A methionine on one of the target's helices sits in the middle of this binding site, with hydrophobic strand residues beside it and glutamines along the same helix. The target is an EthD domain-containing protein from Pseudocercospora, and the binder is a helical miniprotein of 63 residues.

Target sequence: MVLKILIFTNRLPTLTPAEFKNYYETHHMPLIQKISGDDAWLSHTRNYIPRDSDTNTAQLIIGDQDLEFDCVAEVIYRDQEQLQRQMAAVGTSENTRLREEDEERFIERRSVKVVVVESCGGSVGGFGG

Starting binder: SNMTEEELKAESKYVAKQYKKAKANGDSKEELEKYKDQLFALADKLKDVVALLKIYAMFIITL

The predicted pose of the binder on its target:
């Protein structure tokens, strides 16, 4: 059975949402893919919350309170064994140093939240992909 | 030895507490790495995915 994990992150206070997204996509994701090798997740999807450039608040359609995160990533593993193999690969002392140094460049590490989720429902393909 | 899942969880909580104390006390990198190695070994034996992720997340926050 697949494992699905959500990772909630916030940008560093010194970054714009665009700078945060650019770093995550062009620097961090390639780094994690490289150090994970064949043991990488099955998929890793980043959902960036659009924010107003003047107020820095989320562009909400409904709601009057800001969101407490800038990105929610959906990470899917085929099984627990794949997750554990990736943890072993990225958890070496050298890879831990590389990853932590990179995280400090764009993520507010104190506010990261990670949850295992149970997904219910589904869609037939073709609409939005 | 072969520990039960409950024993693995209890040992994991104990070693995690020792790691946090050592880090707060400014203990050596070698001492902290020793605890990290123990925690990874325990996480590798756990069947409960939430339990093992809590251990890995002490060190790896961007999966």
């Amino acid at each position: 059975m697949v494992l699905k994990i959500l990772i909630f992150t916030n940008r560093l206070p010194t970054l714009t949402p665009a700078e945060f997204k650019n770093y995550y996509e062009t620097h961090h994701m390639p780094l994690i893919q490289k150090i994970s090798g064949d043991d990488a997740w099955l998929s890793h999807t980043r959902n960036y919350i659009p924010r107003d450039s003047d107020t820095n608040t989320a562009q909400l359609i409904i709601g009057d309170q800001d969101l407490e995160f800038d990105c929610v990533a959906e990470v899917i593993y085929r099984d627990q064994e794949q997750l554990q193999r990736q943890m072993a690969a990225v958890g070496t002392s050298e890879n831990t140093r590389l990853r932590e140094e990179d995280e400090e460049r764009f993520i507010e590490r104190r506010s990261v939240k990670v949850v295992v989720v149970e997904s219910c429902g589904g869609s037939v393909g073709g609409f939005g992909g | 030895s072969n520990m039960t899942e409950e024993e693995l969880k209890a040992e994991s909580k104990y070693v995690a507490k020792q790691y946090k104390k050592a880090k707060a006390n400014g203990d050596s990198k070698e001492e902290l790495e020793k605890y990290k190695d123990q925690l990874f070994a325990l996480a590798d034996k756990l069947k409960d995915v939430v339990a093992l992720l809590k251990i890995y997340a002490m060190f790896i926050i961007t999966l």

That methionine is Met87, and the binder meets it and its surroundings through its second and third helices and its C-terminal tail. All structures and outcomes here are computed, and only experiments could confirm them. Each candidate mutates the reference, meaning the best binder so far.

We begin with lysine 36 to serine and isoleucine 60 to glutamine. Lys36, in the second helix, hydrogen-bonds to the target's Thr96 and Gly91 backbone, while Ile60, in the tail, lies against target Met87, Val90 and Arg99. The candidate ranks far worse and cannot be placed reliably. Either the lysine's reach or the isoleucine's hydrophobic surface could be what is missed.

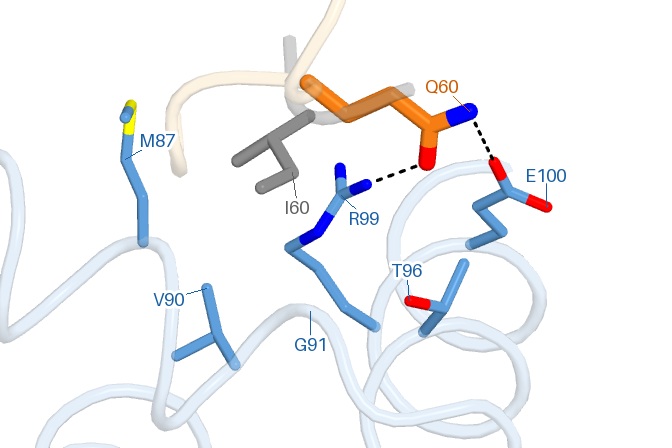
Isoleucine 60 (gray) to glutamine (orange), with target residues including Met87, Val90 and Arg99 in blue. Only one of the repeated predictions is pictured each time, with dashes for its possible hydrogen bonds; the text goes by what most predictions agree on, which may be fewer bonds.

Leucine 52 to threonine alters a third-helix residue resting on target Gln80. The ranking hardly moves. Threonine hydrogen-bonds to that glutamine, apparently a fair exchange for the lost packing.

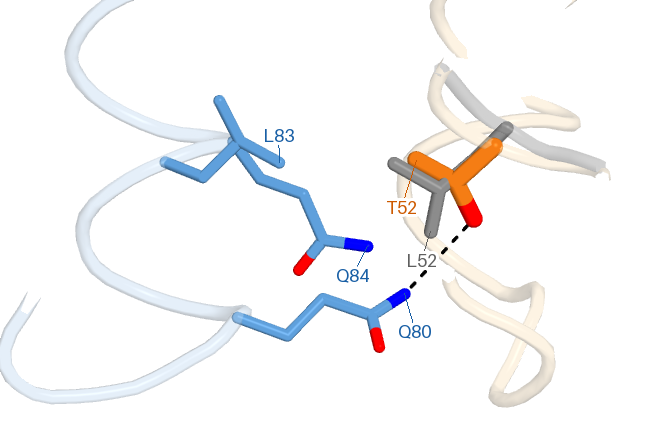
Leucine 52 to threonine, beside target Gln80, Leu83 and Gln84.

Next come glutamate 33 to aspartate and tyrosine 56 to leucine. Glu33, in the second helix, hydrogen-bonds to target Ser93, and Tyr56, in the third, covers target Leu83, Gln84 and Met87. This ranks worse, with no dependable binding geometry. Both side chains shorten, so either may fall short of its partners.

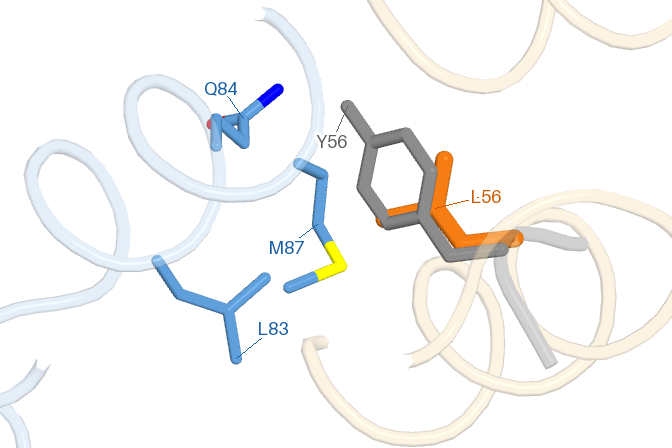
Tyrosine 56 to leucine, facing target Leu83, Gln84 and Met87.

Another candidate combines glutamate 33 to proline, alanine 43 to glycine, leucine 46 to asparagine and tyrosine 56 to arginine. Besides the Glu33 and Tyr56 contacts, this involves backbone hydrogen bonds from Ala43 to target Gln84 and from Leu46 to target Gln80. It ranks far worse, and its placement is uncertain. Proline and glycine may destabilize the second helix, and arginine brings charge to a largely hydrophobic patch.

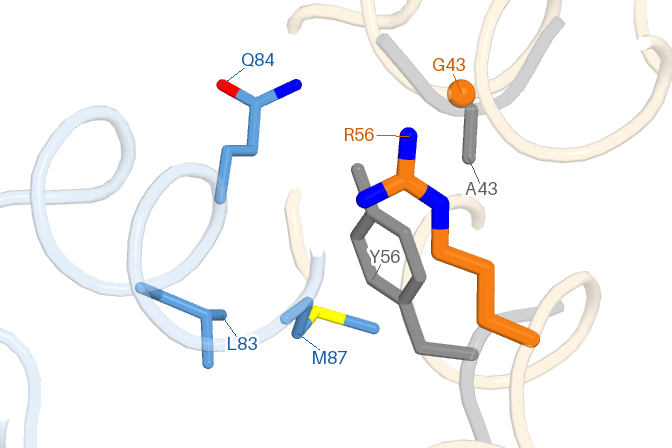
Tyrosine 56 to arginine and alanine 43 to glycine, near target Leu83, Gln84 and Met87.

Threonine 62 to serine trims a tail residue that both touches and hydrogen-bonds to target His28 and Glu103. The result is level with the reference. Serine keeps those bonds while giving up the packing against His28, so the methyl group seems dispensable.

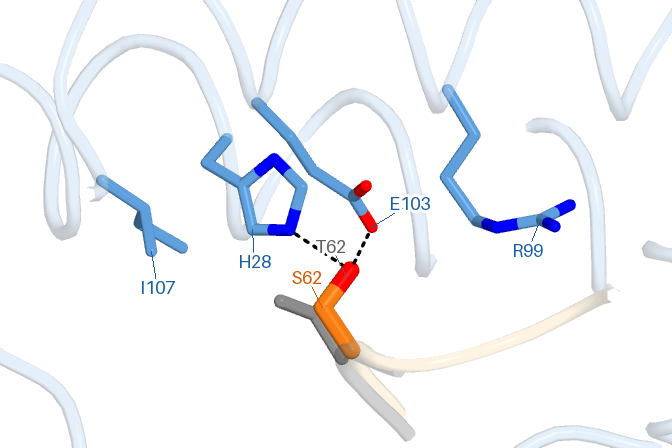
Threonine 62 to serine, beside target His28 and Glu103.

Valine 50 to arginine changes a third-helix residue that only grazes target Val116. The ranking is essentially unchanged. Arginine makes just as little contact, which suggests that its charge can stay outside the interface.

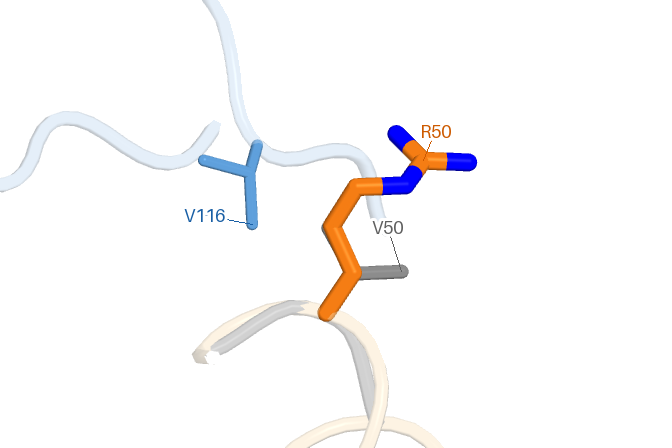
Valine 50 to arginine, near target Val116.

Alanine 43 to histidine enlarges the second-helix residue whose backbone bonds to target Gln84. The candidate ranks worse, and no convincing complex emerges. There may be too little room for the ring.

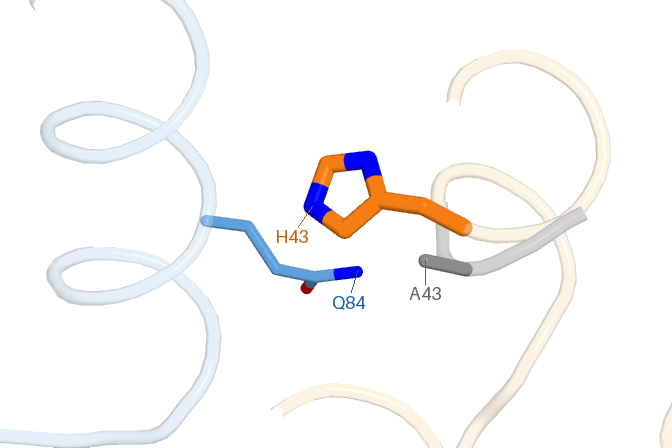
Alanine 43 to histidine, next to target Gln84.

Now take aspartate 44 to glutamine, lysine 47 to threonine, valine 49 to glutamine and leucine 63 to valine. Asp44 and Lys47 merely brush target Gln84 and Gln80, and Val49 contacts target Leu3. The terminal Leu63 sits among target Ile5, Ile7 and Met87, its backbone bonded to Trp41. Together they rank about the same. Val63 instead meets target Ile7, Thr9 and Tyr24, the other mutated positions keep their partners, and the second helix loses some contacts. The pocket appears to accept an aliphatic residue in more than one way.

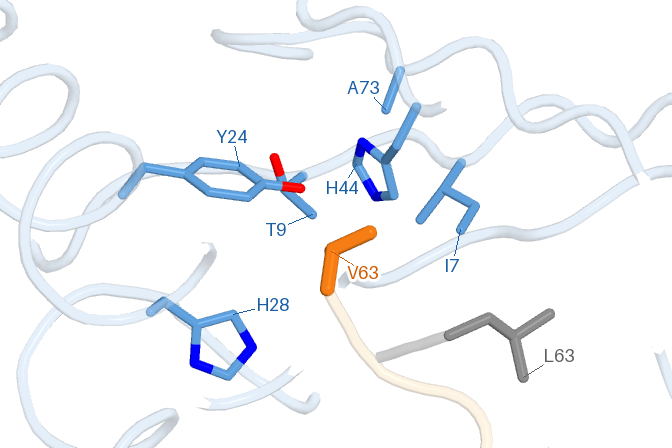
Leucine 63 to valine, with the old binder overlaid on the new pose, near target Ile7, Thr9 and Tyr24.

Lysine 47 to arginine and leucine 63 to isoleucine revisit the glancing loop contact and the same pocket. Again the ranking holds steady. Arg47 stays peripheral, while Ile63 touches target Tyr77 and Met87 and bonds through its backbone to Trp41 and His44, plausibly an equivalent fit.

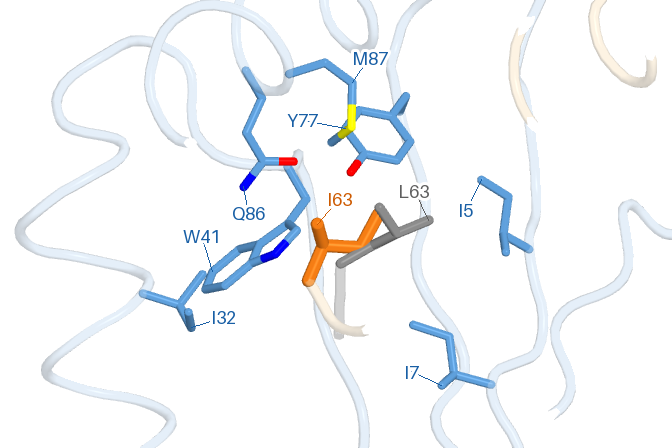
Leucine 63 to isoleucine, among target Trp41, Tyr77 and Met87.

The following candidate carries lysine 36 to leucine, tyrosine 56 to asparagine, threonine 62 to asparagine and leucine 63 to tyrosine. Lys36 and Thr62 supply hydrogen bonds, including those to target Thr96 and His28, and Tyr56 and Leu63 share target Met87. It ranks far worse, without a trustworthy pose. Lost bonds, lost aromatic surface or a buried hydroxyl could each contribute.

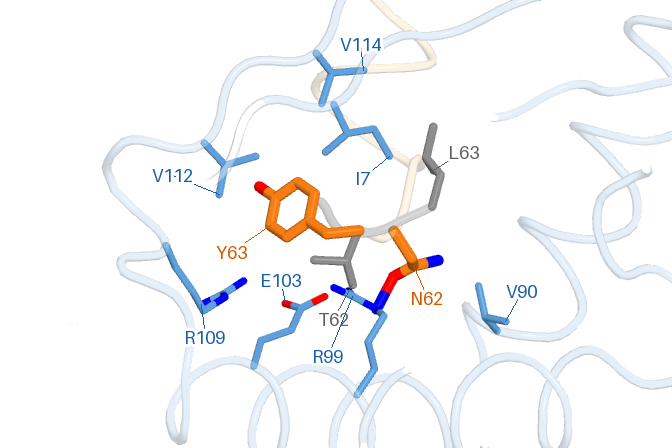
Leucine 63 to tyrosine and threonine 62 to asparagine, with target Ile7, Glu103 and Val114.

Leucine 63 to phenylalanine, on its own, changes the residue lodged against target Ile5, Ile7 and Met87. This ranks better and becomes the reference. The ring reaches target Ile7, Leu83, Met87 and Val114, and the backbone bonds to Trp41 and Gln86. A larger nonpolar side chain probably fills the space between strands and helix more completely.

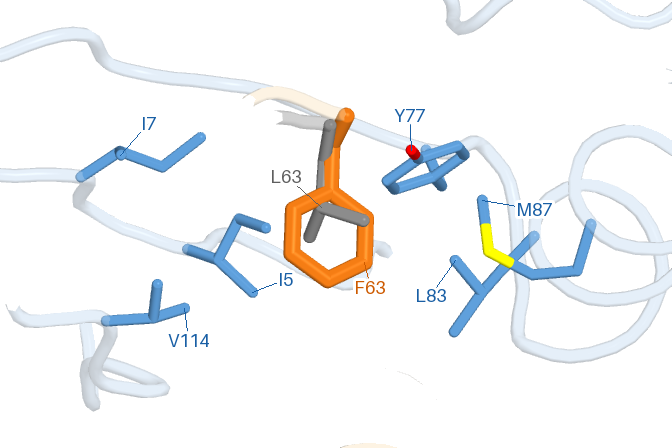
Leucine 63 to phenylalanine, among target Ile7, Leu83, Met87 and Val114.

On that background come leucine 46 to isoleucine, valine 49 to proline, threonine 62 to serine and phenylalanine 63 to leucine. The old residues engage the target's Gln80, Leu3, His28 and hydrophobic pocket, respectively. The combination ranks worse. Ile46 and Pro49 keep their partners, but Ser62 loses target His28 and Leu63 packs only against Met87. Removing the ring is the likeliest cause, given its effect alone.

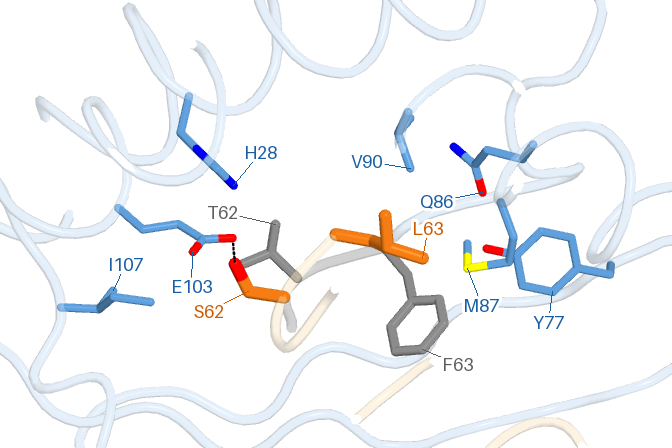
Phenylalanine 63 to leucine and threonine 62 to serine, with target His28, Met87 and Glu103.

Lysine 20 to aspartate is paired with threonine 62 to leucine. Lys20, in the first helix, has no persistent target contact, whereas Thr62 bonds to target His28 and leans on Glu103. The pair ranks better, and both mutations are carried forward. Leu62 gives up the hydrogen bond but nestles among target His28, Glu103, Phe106 and Ile107. Asp20 remains off the interface, so added hydrophobic burial is the plausible explanation, though it is not tested alone.

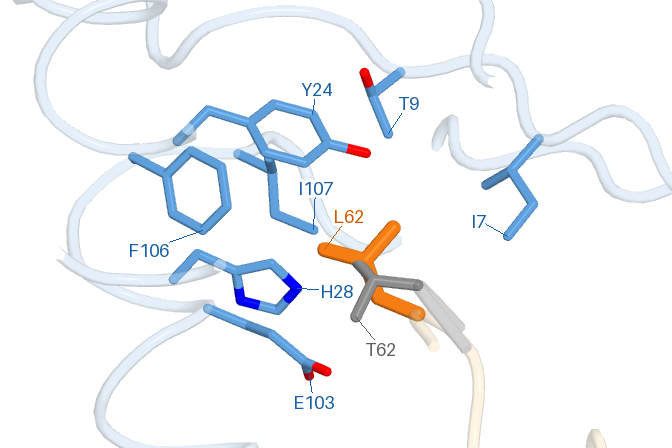
Threonine 62 to leucine, among target His28, Glu103, Phe106 and Ile107.

Then we have alanine 16 to serine, aspartate 44 to valine, leucine 46 to isoleucine and leucine 52 to glutamine. Ala16 makes no lasting contact, the backbones of Asp44 and Leu46 bond to target Gln84 and Gln80, and Leu52 rests on Gln80. A better ranking makes this the reference, with all four retained. Those backbone bonds persist, and Gln52 hydrogen-bonds to target Gln80 while lying along both glutamines. It may help by combining bonding with packing, which threonine did not, but its share cannot be separated.

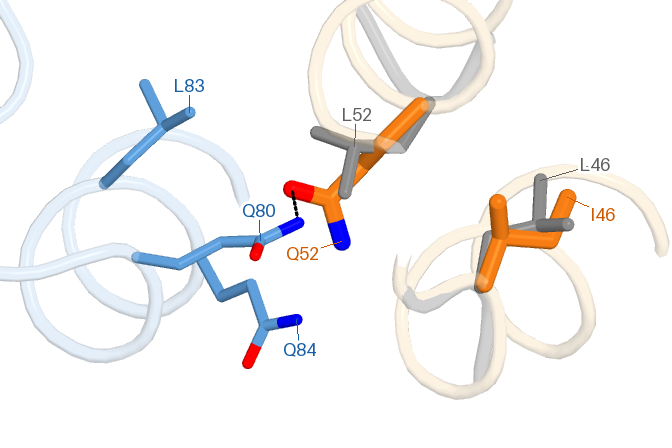
Leucine 52 to glutamine and leucine 46 to isoleucine, beside target Gln80, Leu83 and Gln84.

Phenylalanine 40 to tyrosine, valine 44 to histidine, lysine 47 to serine and glutamine 52 to isoleucine follow. Phe40 lies over target Gly91, and the others bond to the target's glutamines, Val44 and Lys47 through their backbones. This candidate ranks worse. Tyr40 moves to target Met87 and His44 leans on Gln84, while Ser47 and Ile52 make no hydrogen bond to Gln80. A thinner polar network may be the cost.

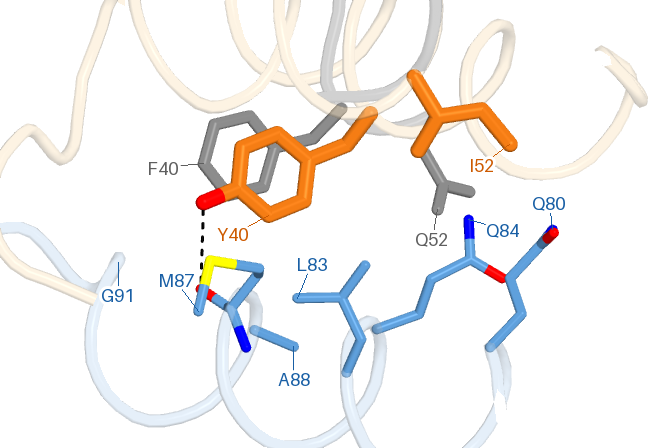
Phenylalanine 40 to tyrosine and glutamine 52 to isoleucine, with target Gln80, Met87 and Gly91.

Consider glutamate 33 to aspartate, alanine 43 to valine, valine 49 to leucine and leucine 53 to valine. Glu33 bonds to target Ser93, Ala43 now skims Gln84, Val49 meets Leu3 and Gln80, and Leu53 bridges target Ile5 and Leu83. The ranking is worse. Asp33 loses its bond, Val43 finds no partner, and although Leu49 and Val53 gain target Val116, Val53 no longer reaches Leu83. Shortening at 33 and 53 could explain the decline.

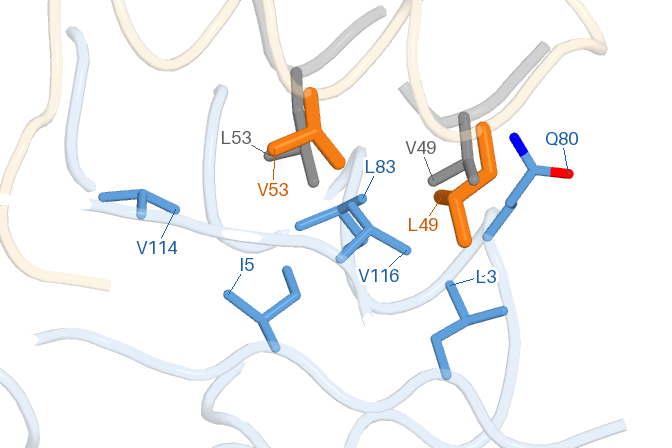
Valine 49 to leucine and leucine 53 to valine, near target Leu3, Ile5, Leu83 and Val116.

Phenylalanine 40 to tyrosine returns with phenylalanine 59 to methionine, isoleucine 60 to glutamine and isoleucine 61 to valine. Phe40 covers target Gly91, the Phe59 backbone bonds to target Arg99, Ile60 spans the target's Met87, Val90, Gly91 and Arg99, and Ile61 meets its Arg109 and Val112. This ranks far worse. The binder shifts, Gln60 bonds to target Glu100, Val61 takes over part of Ile60's site, and Leu62 leaves target His28, Glu103 and Phe106. A polar residue at 60 may pull the tail out of register.

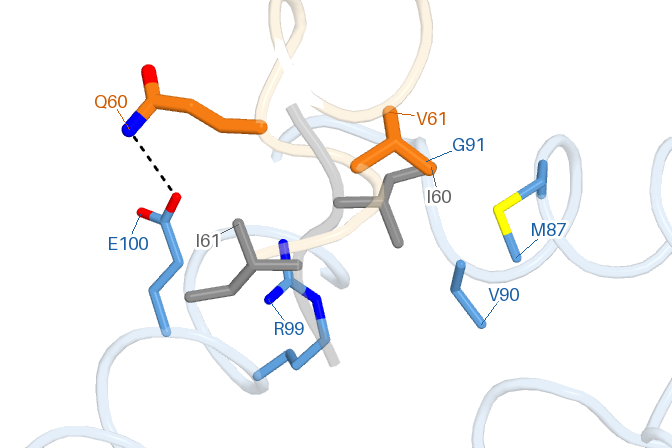
Isoleucine 61 to valine and isoleucine 60 to glutamine, with the old binder overlaid on the new pose, near target Met87, Arg99 and Glu100.

Glutamine 52 to isoleucine and leucine 53 to glutamate change neighbours, one facing target Gln80 and Gln84, the other target Ile5 and Leu83. The pair ranks far worse, leaving the binding mode unresolved. Burying a carboxylate against hydrophobic residues is probably the larger penalty.

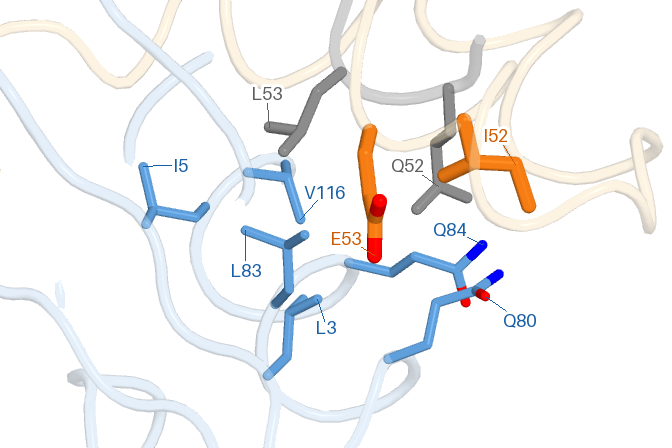
Glutamine 52 to isoleucine and leucine 53 to glutamate, with target Ile5, Gln80 and Leu83.

A further candidate joins glutamate 33 to lysine, phenylalanine 40 to methionine, lysine 47 to glutamate and leucine 53 to glutamine. The old residues contact the target's Ser93, Gly91, Gln80, and Ile5 with Leu83, respectively. It ranks far worse and has no well-defined placement. Polarity at 53 is again a suspect, though the other mutations may contribute.

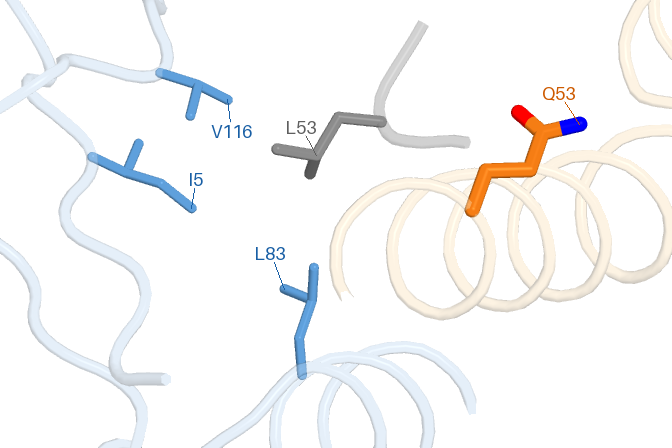
Leucine 53 to glutamine, with the variant overlaid on the earlier pose, near target Ile5, Leu83 and Val116.

The best design is therefore the reference carrying Ser16, Asp20, Val44, Ile46, Gln52, Leu62 and Phe63. It ranks far better than the start, and its interface is predicted with confidence.

Final binder: SNMTEEELKAESKYVSKQYDKAKANGDSKEELEKYKDQLFALAVKIKDVVAQLKIYAMFIILF

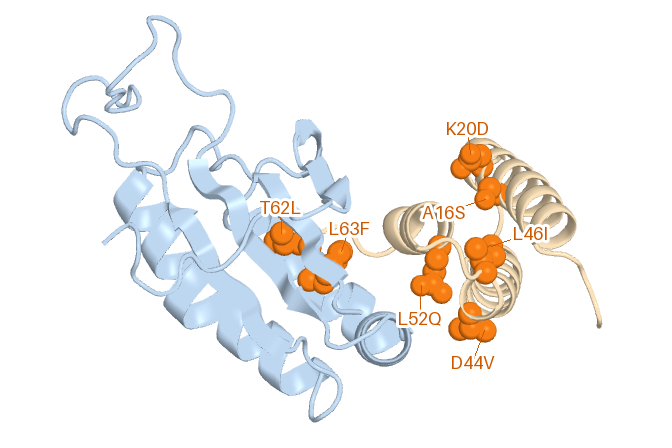
The final complex, with the target pale blue, the binder pale orange and side chains that differ from the start as orange spheres.

The predictions favor a hydrophobic tail. The clearest case is phenylalanine at 63, which ends up among target Ile5, Ile7, Tyr77 and Met87. Alongside it, Leu62 reaches target Phe106 and Ile107, Ile61 meets target Arg109 and Val112, and Ile60 covers target Met87 and Val90. On the third helix, with evidence mostly from combined mutations, they favor leucine at 53 against target Ile5 and Leu83, tyrosine at 56 over Met87, and glutamine at 52 beside the target's Gln80 and Gln84. The binder's Glu33, Lys36 and Phe40 hold the edge around target Gly91 and Ser93, while position 50 seems tolerant. The same predictions argue against polar or charged side chains at 53 and 60, loss of the ring at 56 or 63, bulk at 43, and helix-breaking residues in the second helix.